Scientist: The target is a lipid/polyisoprenoid-binding YceI-like domain-containing protein from Gordonia.

Target sequence: MKDAIWELTAADGSVIVHTGVTGRAARTGHRLTIEMQRWSASVTWRDGEPTGLKATIPVDSLQVRSGEGGLTPFTGVEKSVARANALKTLRADRFSDITFEASSIEKSVDGYHVDGTLTIHGQSRSHGLDLTVDDRGDRWAITTDTGITQSDFGIKPYSQMMGALKVADDVRVAVDVTHTKSD

Starting minibinder: DSDSDSDRRREEILVLLRQHQKILEVMEEPRREREERGEDGEEAEEDDKIIALVRKKIRRKQRELAQ

Predicted starting complex, target first:
């Protein structure tokens, strides 16, 4: 059984963030689909078992793909405005990277349960991931869907008009990656 | 390029203005309905504060477009 390191990037899959809207005027706001267009991850293998997982996502790789709902058009200019607000909210000028580093990786029925440290906005928190692993013959398909509460990381969700229109505190993150099997 | 920056800035202001106007519409209808029923009080005061803020922001954006 061979030791190995997997190197994964955005060419191997996607990291998608979904945001919601709250407040008295919430129906005017858009629910956003955001892609982190650049990221890297590594998986360390010892004796045929995964023993390490690290990931880094540059905050400025954030791109707003679409917005659903709302009462106004959501076009390229609106996407640019939303991106600028997101980068300012995350203080991308000071905290350039989101990182995750596993502290344990345990086999589960459908894949792995990973516990680790998630760092956003300069604050580190314990965070668990349930990875589903699907064997597609020549490659592995790895997926997870996880919730992140912005205020846990000291982030004040973007807000307008005394809270009448506000980005929801809870966001959902979907990760979908493939890795070609190797010897 | 100042011409490209000026055009982009005007488009951004217009986007925000339209959004603020829609927020105003969404806030004003329930306020009018409560007033018609004579239901003034703390909720009405809070709505009035928000509506006043939105109107102020709309006027600011309109002035920025007028330059």

Colleague: All structures and binding effects here are computed predictions, untested by experiment.

Scientist: Binder Ile23 packs against target Ala25, Thr28, Met161 and Leu165, and binder Asp47 forms a salt bridge with target Arg24. How's binding affected by Ile23 to His and Asp47 to Gln?

Colleague: Very negatively, by prediction. No reliable bound arrangement emerges. Polar histidine may suit that largely nonpolar patch poorly, though either substitution could contribute.

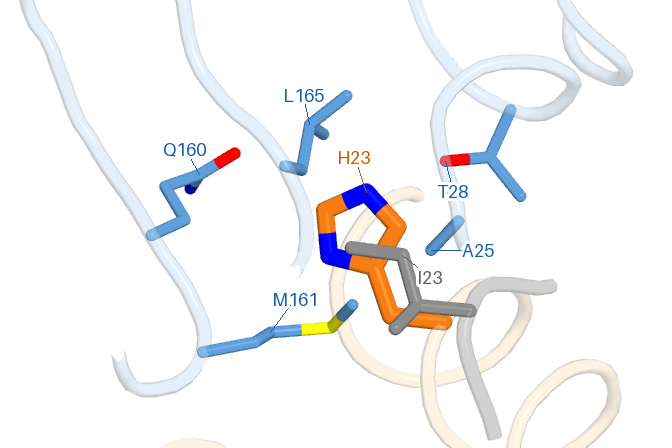
Ile23 to His beside target Ala25, Thr28, Met161 and Leu165, with the old side chain gray, the new one orange and target residues blue. In every panel, a dashed line is a polar contact in that particular model; some don't hold up in repeat predictions, and the text doesn't count them.

Scientist: Binder Glu11 touches target Val77, and binder Lys22 lies against target Thr28, Leu71 and Thr72. How does binding shift, if at all, with Glu11 to Asp and Lys22 to Phe?

Colleague: It's predicted to shift downward. Asp11 keeps its contact, while Phe22 loses Thr28. A rigid ring may follow this surface less well than flexible lysine.

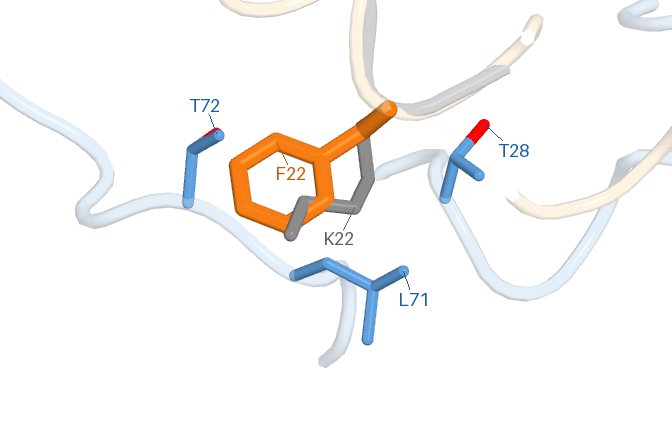
Lys22 to Phe beside target Thr28, Leu71 and Thr72.

Scientist: Binder Glu43 and Asp47 both form salt bridges with target Arg24. Is binding gained or reduced with Glu43 to Asp and Asp47 to Glu?

Colleague: Neither; the prediction is about level, so the parent sequence stays. Asp43 hardly reaches Arg24, but the longer Glu47 both pairs with it and packs against it, perhaps compensating.

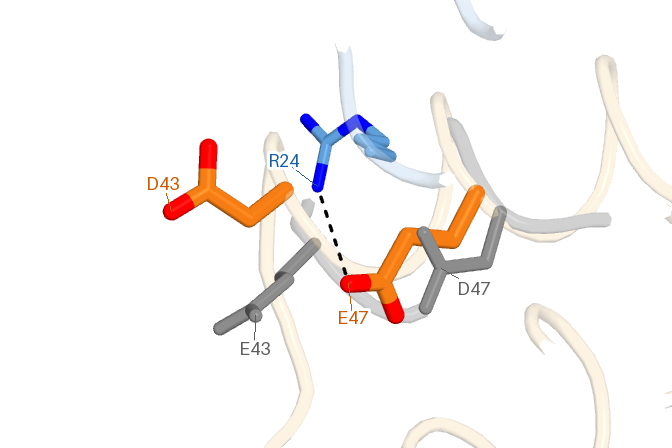
Asp47 to Glu and Glu43 to Asp around target Arg24.

Scientist: Binder Gln19 hydrogen-bonds to target Thr28 and Thr72, His20 touches target Met161, and Asp47 pairs with target Arg24. Tighter or looser after Gln19 to Leu, His20 to Asp and Asp47 to Val?

Colleague: Tighter, as modeled, and this mutant becomes the parent sequence. Leu19 packs against target Thr28 and Leu165, Asp20 against Met161, and Val47 against Arg24. Binder Arg8 gains a hydrogen bond to target Ser80, and binder Glu29 a salt bridge to target Arg27. Leucine's nonpolar packing may outweigh the lost hydrogen bonds, but no substitution can be credited alone.

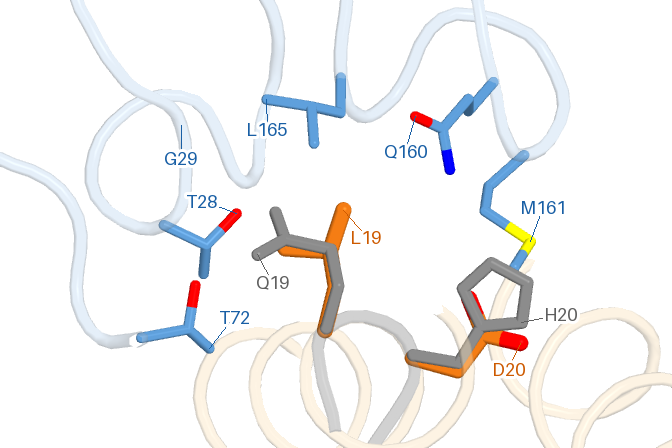
Gln19 to Leu and His20 to Asp near target Thr28, Thr72, Met161 and Leu165.

Scientist: Binder Arg8 now bonds to target Ser80, Lys49 touches target Met162, and Leu53 touches target Met161 and Met162. How's binding affected by Arg8 to Trp, Lys49 to Ala and Leu53 to His?

Colleague: It isn't, really, in the prediction, and the parent sequence stays. Trp8 rests on target Val77 and Ser80, and His53 keeps both methionines. Ala49 only grazes Met162, and binder Ile50 loses target Ala164. Gains and losses may cancel.

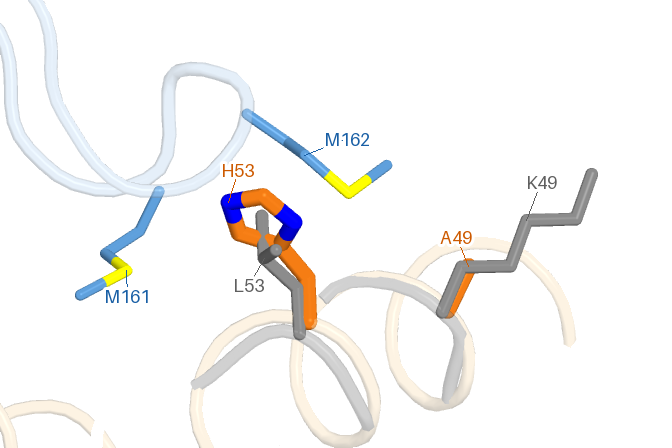
Leu53 to His and Lys49 to Ala beside target Met161 and Met162.

Scientist: Binder Glu43 and Glu46 pair with target Arg24, while Lys57 lies against target Met161. Can you tell me how binding shifts with Glu43 to Asp, Glu46 to Asp and Lys57 to Arg?

Colleague: Computed binding shifts downward. Asp43 and Arg57 preserve those interactions, but Asp46 loses its salt bridge, suggesting that position 46 needs glutamate's reach.

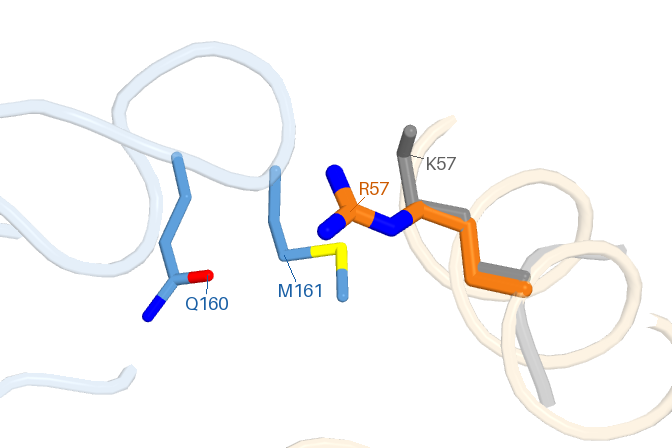
Lys57 to Arg beside target Gln160 and Met161.

Scientist: Binder Leu19 and Ile23 share target Thr28 and Leu165, and Asp20 touches target Met161. Is binding gained or reduced with Leu19 to Thr, Asp20 to Gln and Ile23 to Asn?

Colleague: Greatly reduced, by prediction, and the binder can't be placed with confidence. Making two central hydrophobic residues polar probably undermines the packing.

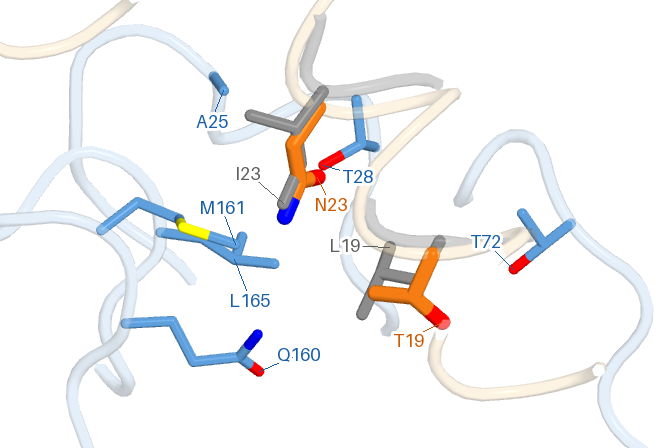
Ile23 to Asn and Leu19 to Thr, overlaid on the parent's pose near target Ala25, Thr28, Met161 and Leu165.

Scientist: Binder Val54 touches target Met161, while binder Asp48 and Lys56 have no consistent target partner. Tighter or looser after Asp48 to Lys, Val54 to Thr and Lys56 to Arg?

Colleague: Neither, really, as modeled, so these aren't kept. Thr54 still meets Met161, plausibly because threonine resembles valine in shape. Binder Arg34 comes near the similarly charged target Arg24 without an evident net cost.

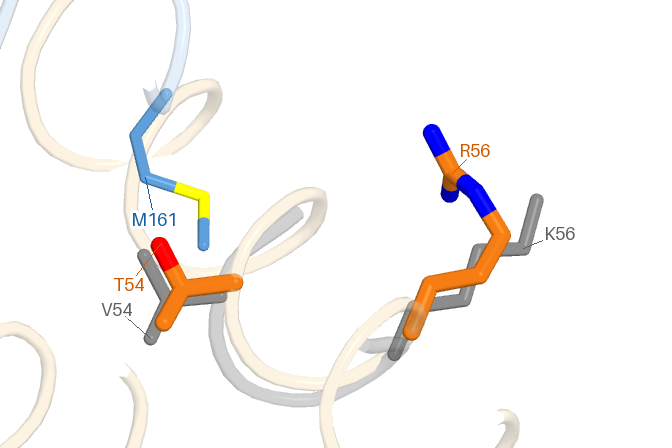
Val54 to Thr and Lys56 to Arg, with target Met161.

Scientist: Binder Leu19 contacts target Thr28 and Leu165, Glu46 pairs with target Arg24, and Ile50 sits on target Met162 and Ala164. How's binding affected by Leu19 to Ile, Glu46 to Asp and Ile50 to Gln?

Colleague: The predicted effect is strongly negative. Ile19 trades its partners for target Thr72, and Asp46 scarcely reaches Arg24. Gln50 keeps Ala164 and hydrogen-bonds to Arg24 and the Met162 backbone, while contacts along the binder's first helix rearrange. The new bonds apparently can't repay the lost packing and salt bridge.

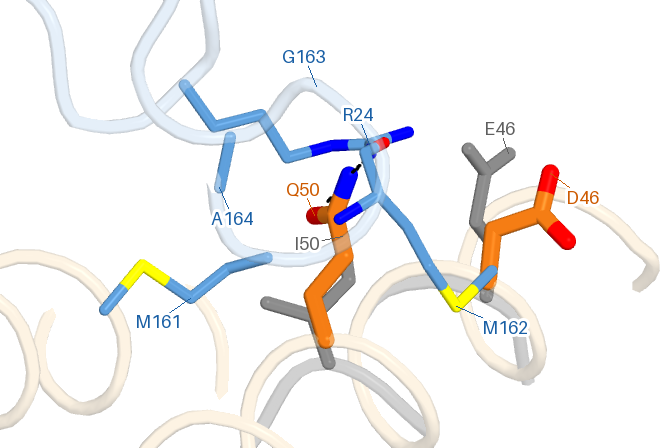
Ile50 to Gln and Glu46 to Asp near target Arg24, Met162 and Ala164.

Scientist: Binder Asp20 touches target Met161, Val47 touches target Arg24, and Leu53 spans target Met161 and Met162. Does binding shift with Asp20 to His, Val47 to Asp and Leu53 to Ala?

Colleague: Sharply downward, in the prediction. His20 adds a hydrogen bond to target Gln160 and Asp47 pairs with Arg24, but Ala53 almost loses both methionines. Binder Glu29 and Glu46 lose their salt bridges, and Leu19 leaves target Thr28. Undoing two earlier substitutions while shrinking position 53 seems to cost more than it restores.

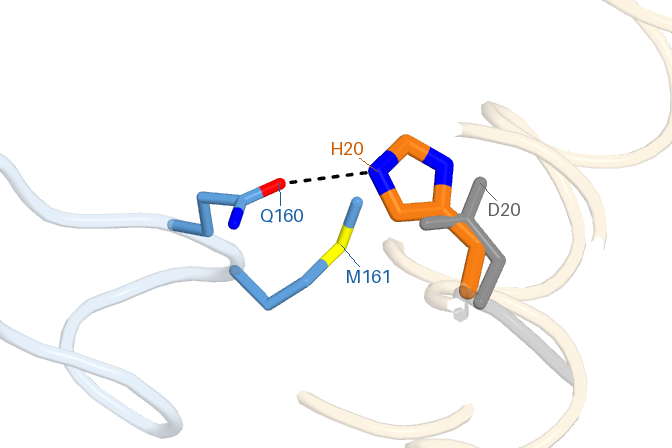
Asp20 to His beside target Gln160 and Met161.

Scientist: Binder Val15 rests against target Val77 and Glu78, and Glu46 pairs with target Arg24. Is binding gained or reduced with Val15 to His and Glu46 to Gln?

Colleague: Predicted binding is reduced. His15 contacts target Thr75 and Val77, leaving Glu78, and neutral Gln46 hardly meets Arg24. The missing salt bridge is again a plausible contributor.

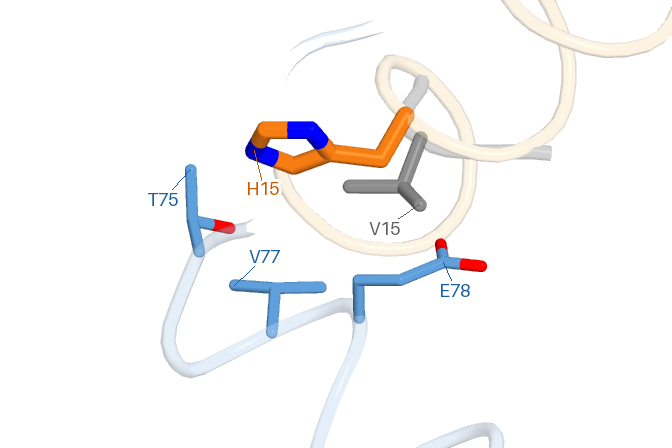
Val15 to His near target Thr75, Val77 and Glu78.

Scientist: Binder Arg18 pairs with target Glu78, Val26 covers target Ala25, Arg27 and Thr28, and binder Met27 touches target Arg24. Tighter or looser after Arg18 to Ser, Val26 to His and Met27 to Leu?

Colleague: Much looser, by prediction, with no trustworthy complex to inspect. Serine removes a positive charge and histidine may crowd valine's site, but their shares are unclear.

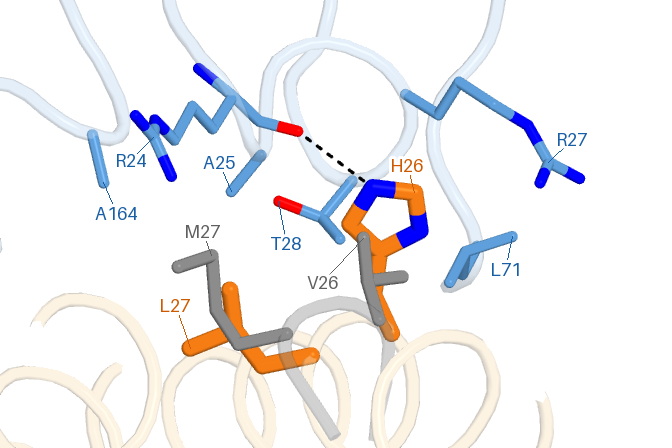
Val26 to His and Met27 to Leu near target Arg24, Ala25, Arg27 and Thr28.

Scientist: Binder Glu11 touches target Val77, Leu19 meets target Thr28 and Leu165, and Glu29 pairs with target Arg27. How's binding affected by Glu11 to Ala, Leu19 to Met and Glu29 to Asp?

Colleague: Negatively, as computed. Met19 and Asp29 keep those partners, but Ala11 only brushes Val77, and binder Arg8 loses its hydrogen bond. Target Arg24 gains a salt bridge with binder Glu36 but also a like-charged neighbor, binder Arg32. These mixed changes single out no cause.

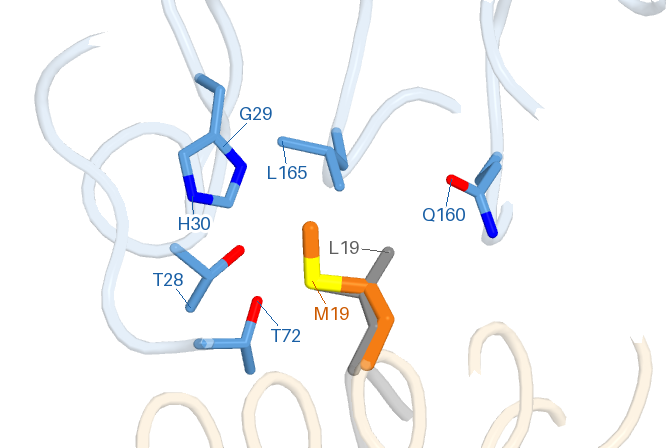
Leu19 to Met near target Thr28, Thr72 and Leu165.

Scientist: Binder Val15 contacts target Val77 and Glu78, Lys22 contacts target Leu71 and Thr72, and Ile50 contacts target Met162 and Ala164. How does binding shift, if at all, with Val15 to Ile, Lys22 to Phe and Ile50 to Tyr?

Colleague: It's expected to fall steeply. The binder's placement is uncertain, so crowding by the bulkier side chains is only a guess.

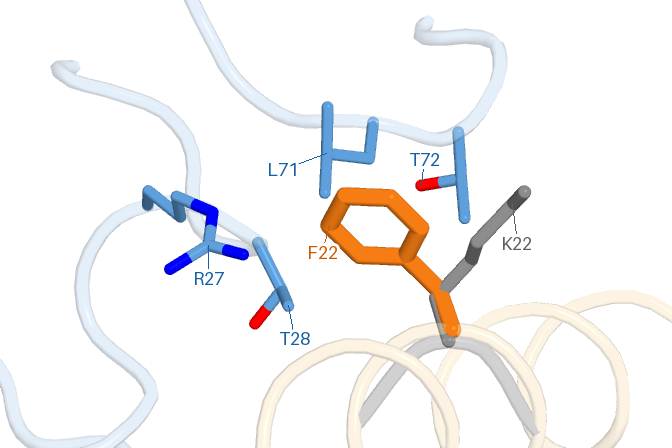
Lys22 to Phe, overlaid on the parent's pose near target Arg27, Thr28, Leu71 and Thr72.

Scientist: Binder Leu16 grazes target Val81, and Arg18 forms a salt bridge with target Glu78. Is binding gained or reduced with Leu16 to Ile and Arg18 to Trp?

Colleague: Greatly reduced, as modeled. Ile16 remains marginal, and Trp18 lies on target Thr72 and Pro73. Binder Arg8, Lys49 and Ile50 also lose contacts. Aromatic packing seems a poor replacement for the charge pair.

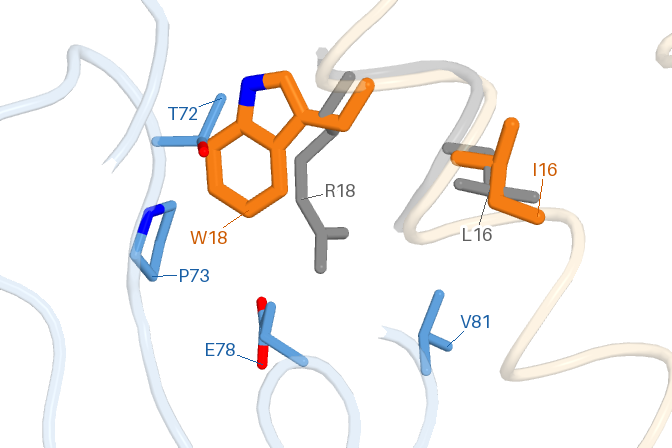
Arg18 to Trp and Leu16 to Ile near target Thr72, Pro73, Glu78 and Val81.

Scientist: Binder Met27 touches target Arg24, while binder Arg31 and Gln67 make no lasting target contact. Tighter or looser after Met27 to Phe, Arg31 to Lys and Gln67 to Asp?

Colleague: Far looser, in the prediction. Phe27 reaches target Arg24, Ala25 and Ala164, but binder Val47 loses Arg24 and binder Ile50 loses Ala164. The ring may win its contacts by displacing the second helix.

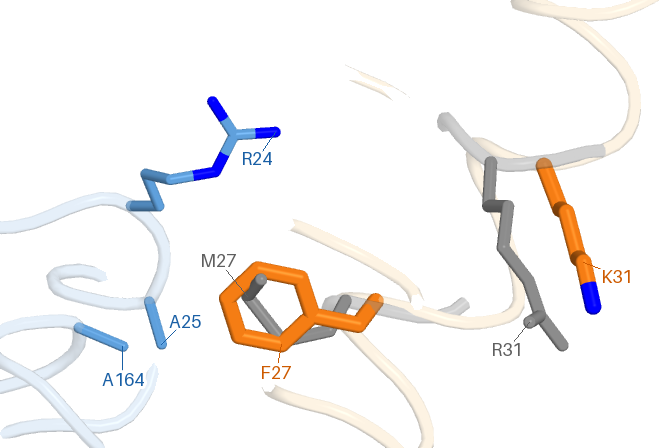
Met27 to Phe and Arg31 to Lys, with target Arg24, Ala25 and Ala164.

Scientist: Binder Val15 sits against target Val77 and Glu78, and binder Pro30 has no regular target partner. How's binding affected by Val15 to Ser and Pro30 to Glu?

Colleague: Positively, by prediction, making this mutant the parent sequence. Ser15 hydrogen-bonds to Glu78, Glu30 forms a salt bridge with target Arg24, and binder Leu19 adds target Thr72, though binder Arg34 approaches Arg24's like charge. Both new polar interactions may help, and removing proline may steady the helix, but the effects aren't separated.

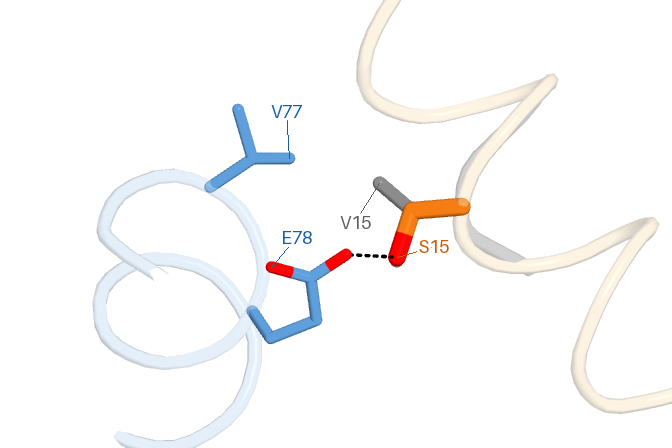
Val15 to Ser beside target Val77 and Glu78.

Scientist: Binder Leu19 now contacts target Thr28, Thr72 and Leu165, Asp20 touches target Met161, and Glu30 pairs with target Arg24. Which way, if any, does binding shift with Leu19 to Glu, Asp20 to Ser and Glu30 to Gln?

Colleague: Far downward, as computed, and no dependable binding arrangement appears. Burying a charge at position 19 while neutralizing position 30 would probably be costly.

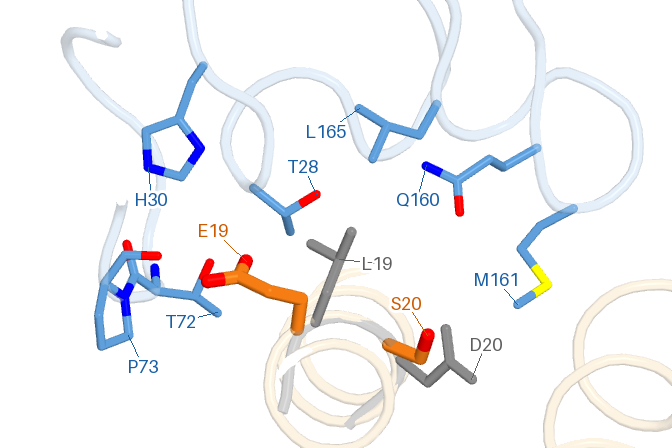
Leu19 to Glu and Asp20 to Ser, overlaid on the parent's pose near target Thr28, Thr72, Met161 and Leu165.

Scientist: Which design is best overall?

Colleague: The one carrying Val15 to Ser, Gln19 to Leu, His20 to Asp, Pro30 to Glu and Asp47 to Val. It's predicted to be far better than the start, with a confidently modeled interface.

Its sequence: DSDSDSDRRREEILSLLRLDQKILEVMEEERREREERGEDGEEAEEVDKIIALVRKKIRRKQRELAQ

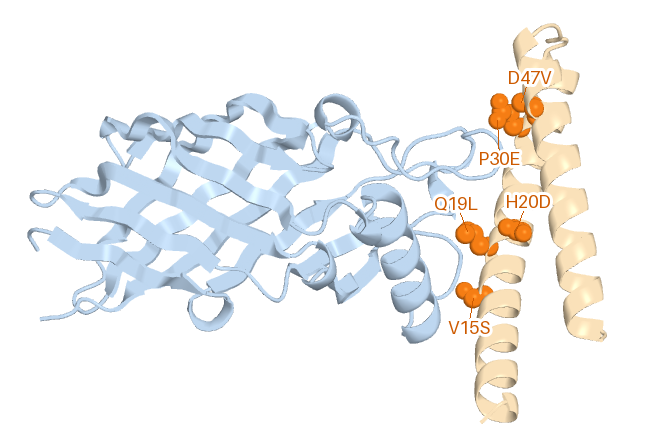
The final complex, with the target pale blue, the binder pale orange and side chains that differ from the start as orange spheres.

Scientist: What does this target want from a binder?

Colleague: The predictions favor an aliphatic center on the binder's first helix, with Leu19, Ile23 and Val26 covering the patch around target Ala25, Thr28 and Leu165. On the second helix, Ile50 and Leu53 cover target Met161, Met162 and Ala164, though histidine at 53 and threonine at 54 appear tolerated.

Around that center, they favor complementary polar groups: binder Ser15 and Arg18 for target Glu78, binder Glu29 for target Arg27, and binder Glu30 and Glu46 for target Arg24. An acid isn't needed everywhere near Arg24, since the best design has valine at 47.

They disfavor mutants with polar residues at binder positions 19 or 23, rings at 18, 22, 26, 27 or 50, or a shortened or neutral replacement for Glu46. Even isoleucine and methionine at 19 appear only in mutants predicted to be weaker. Every mutant combines substitutions, so each preference is an inference, but together they favor adding polar partners at the rim while preserving the central packing.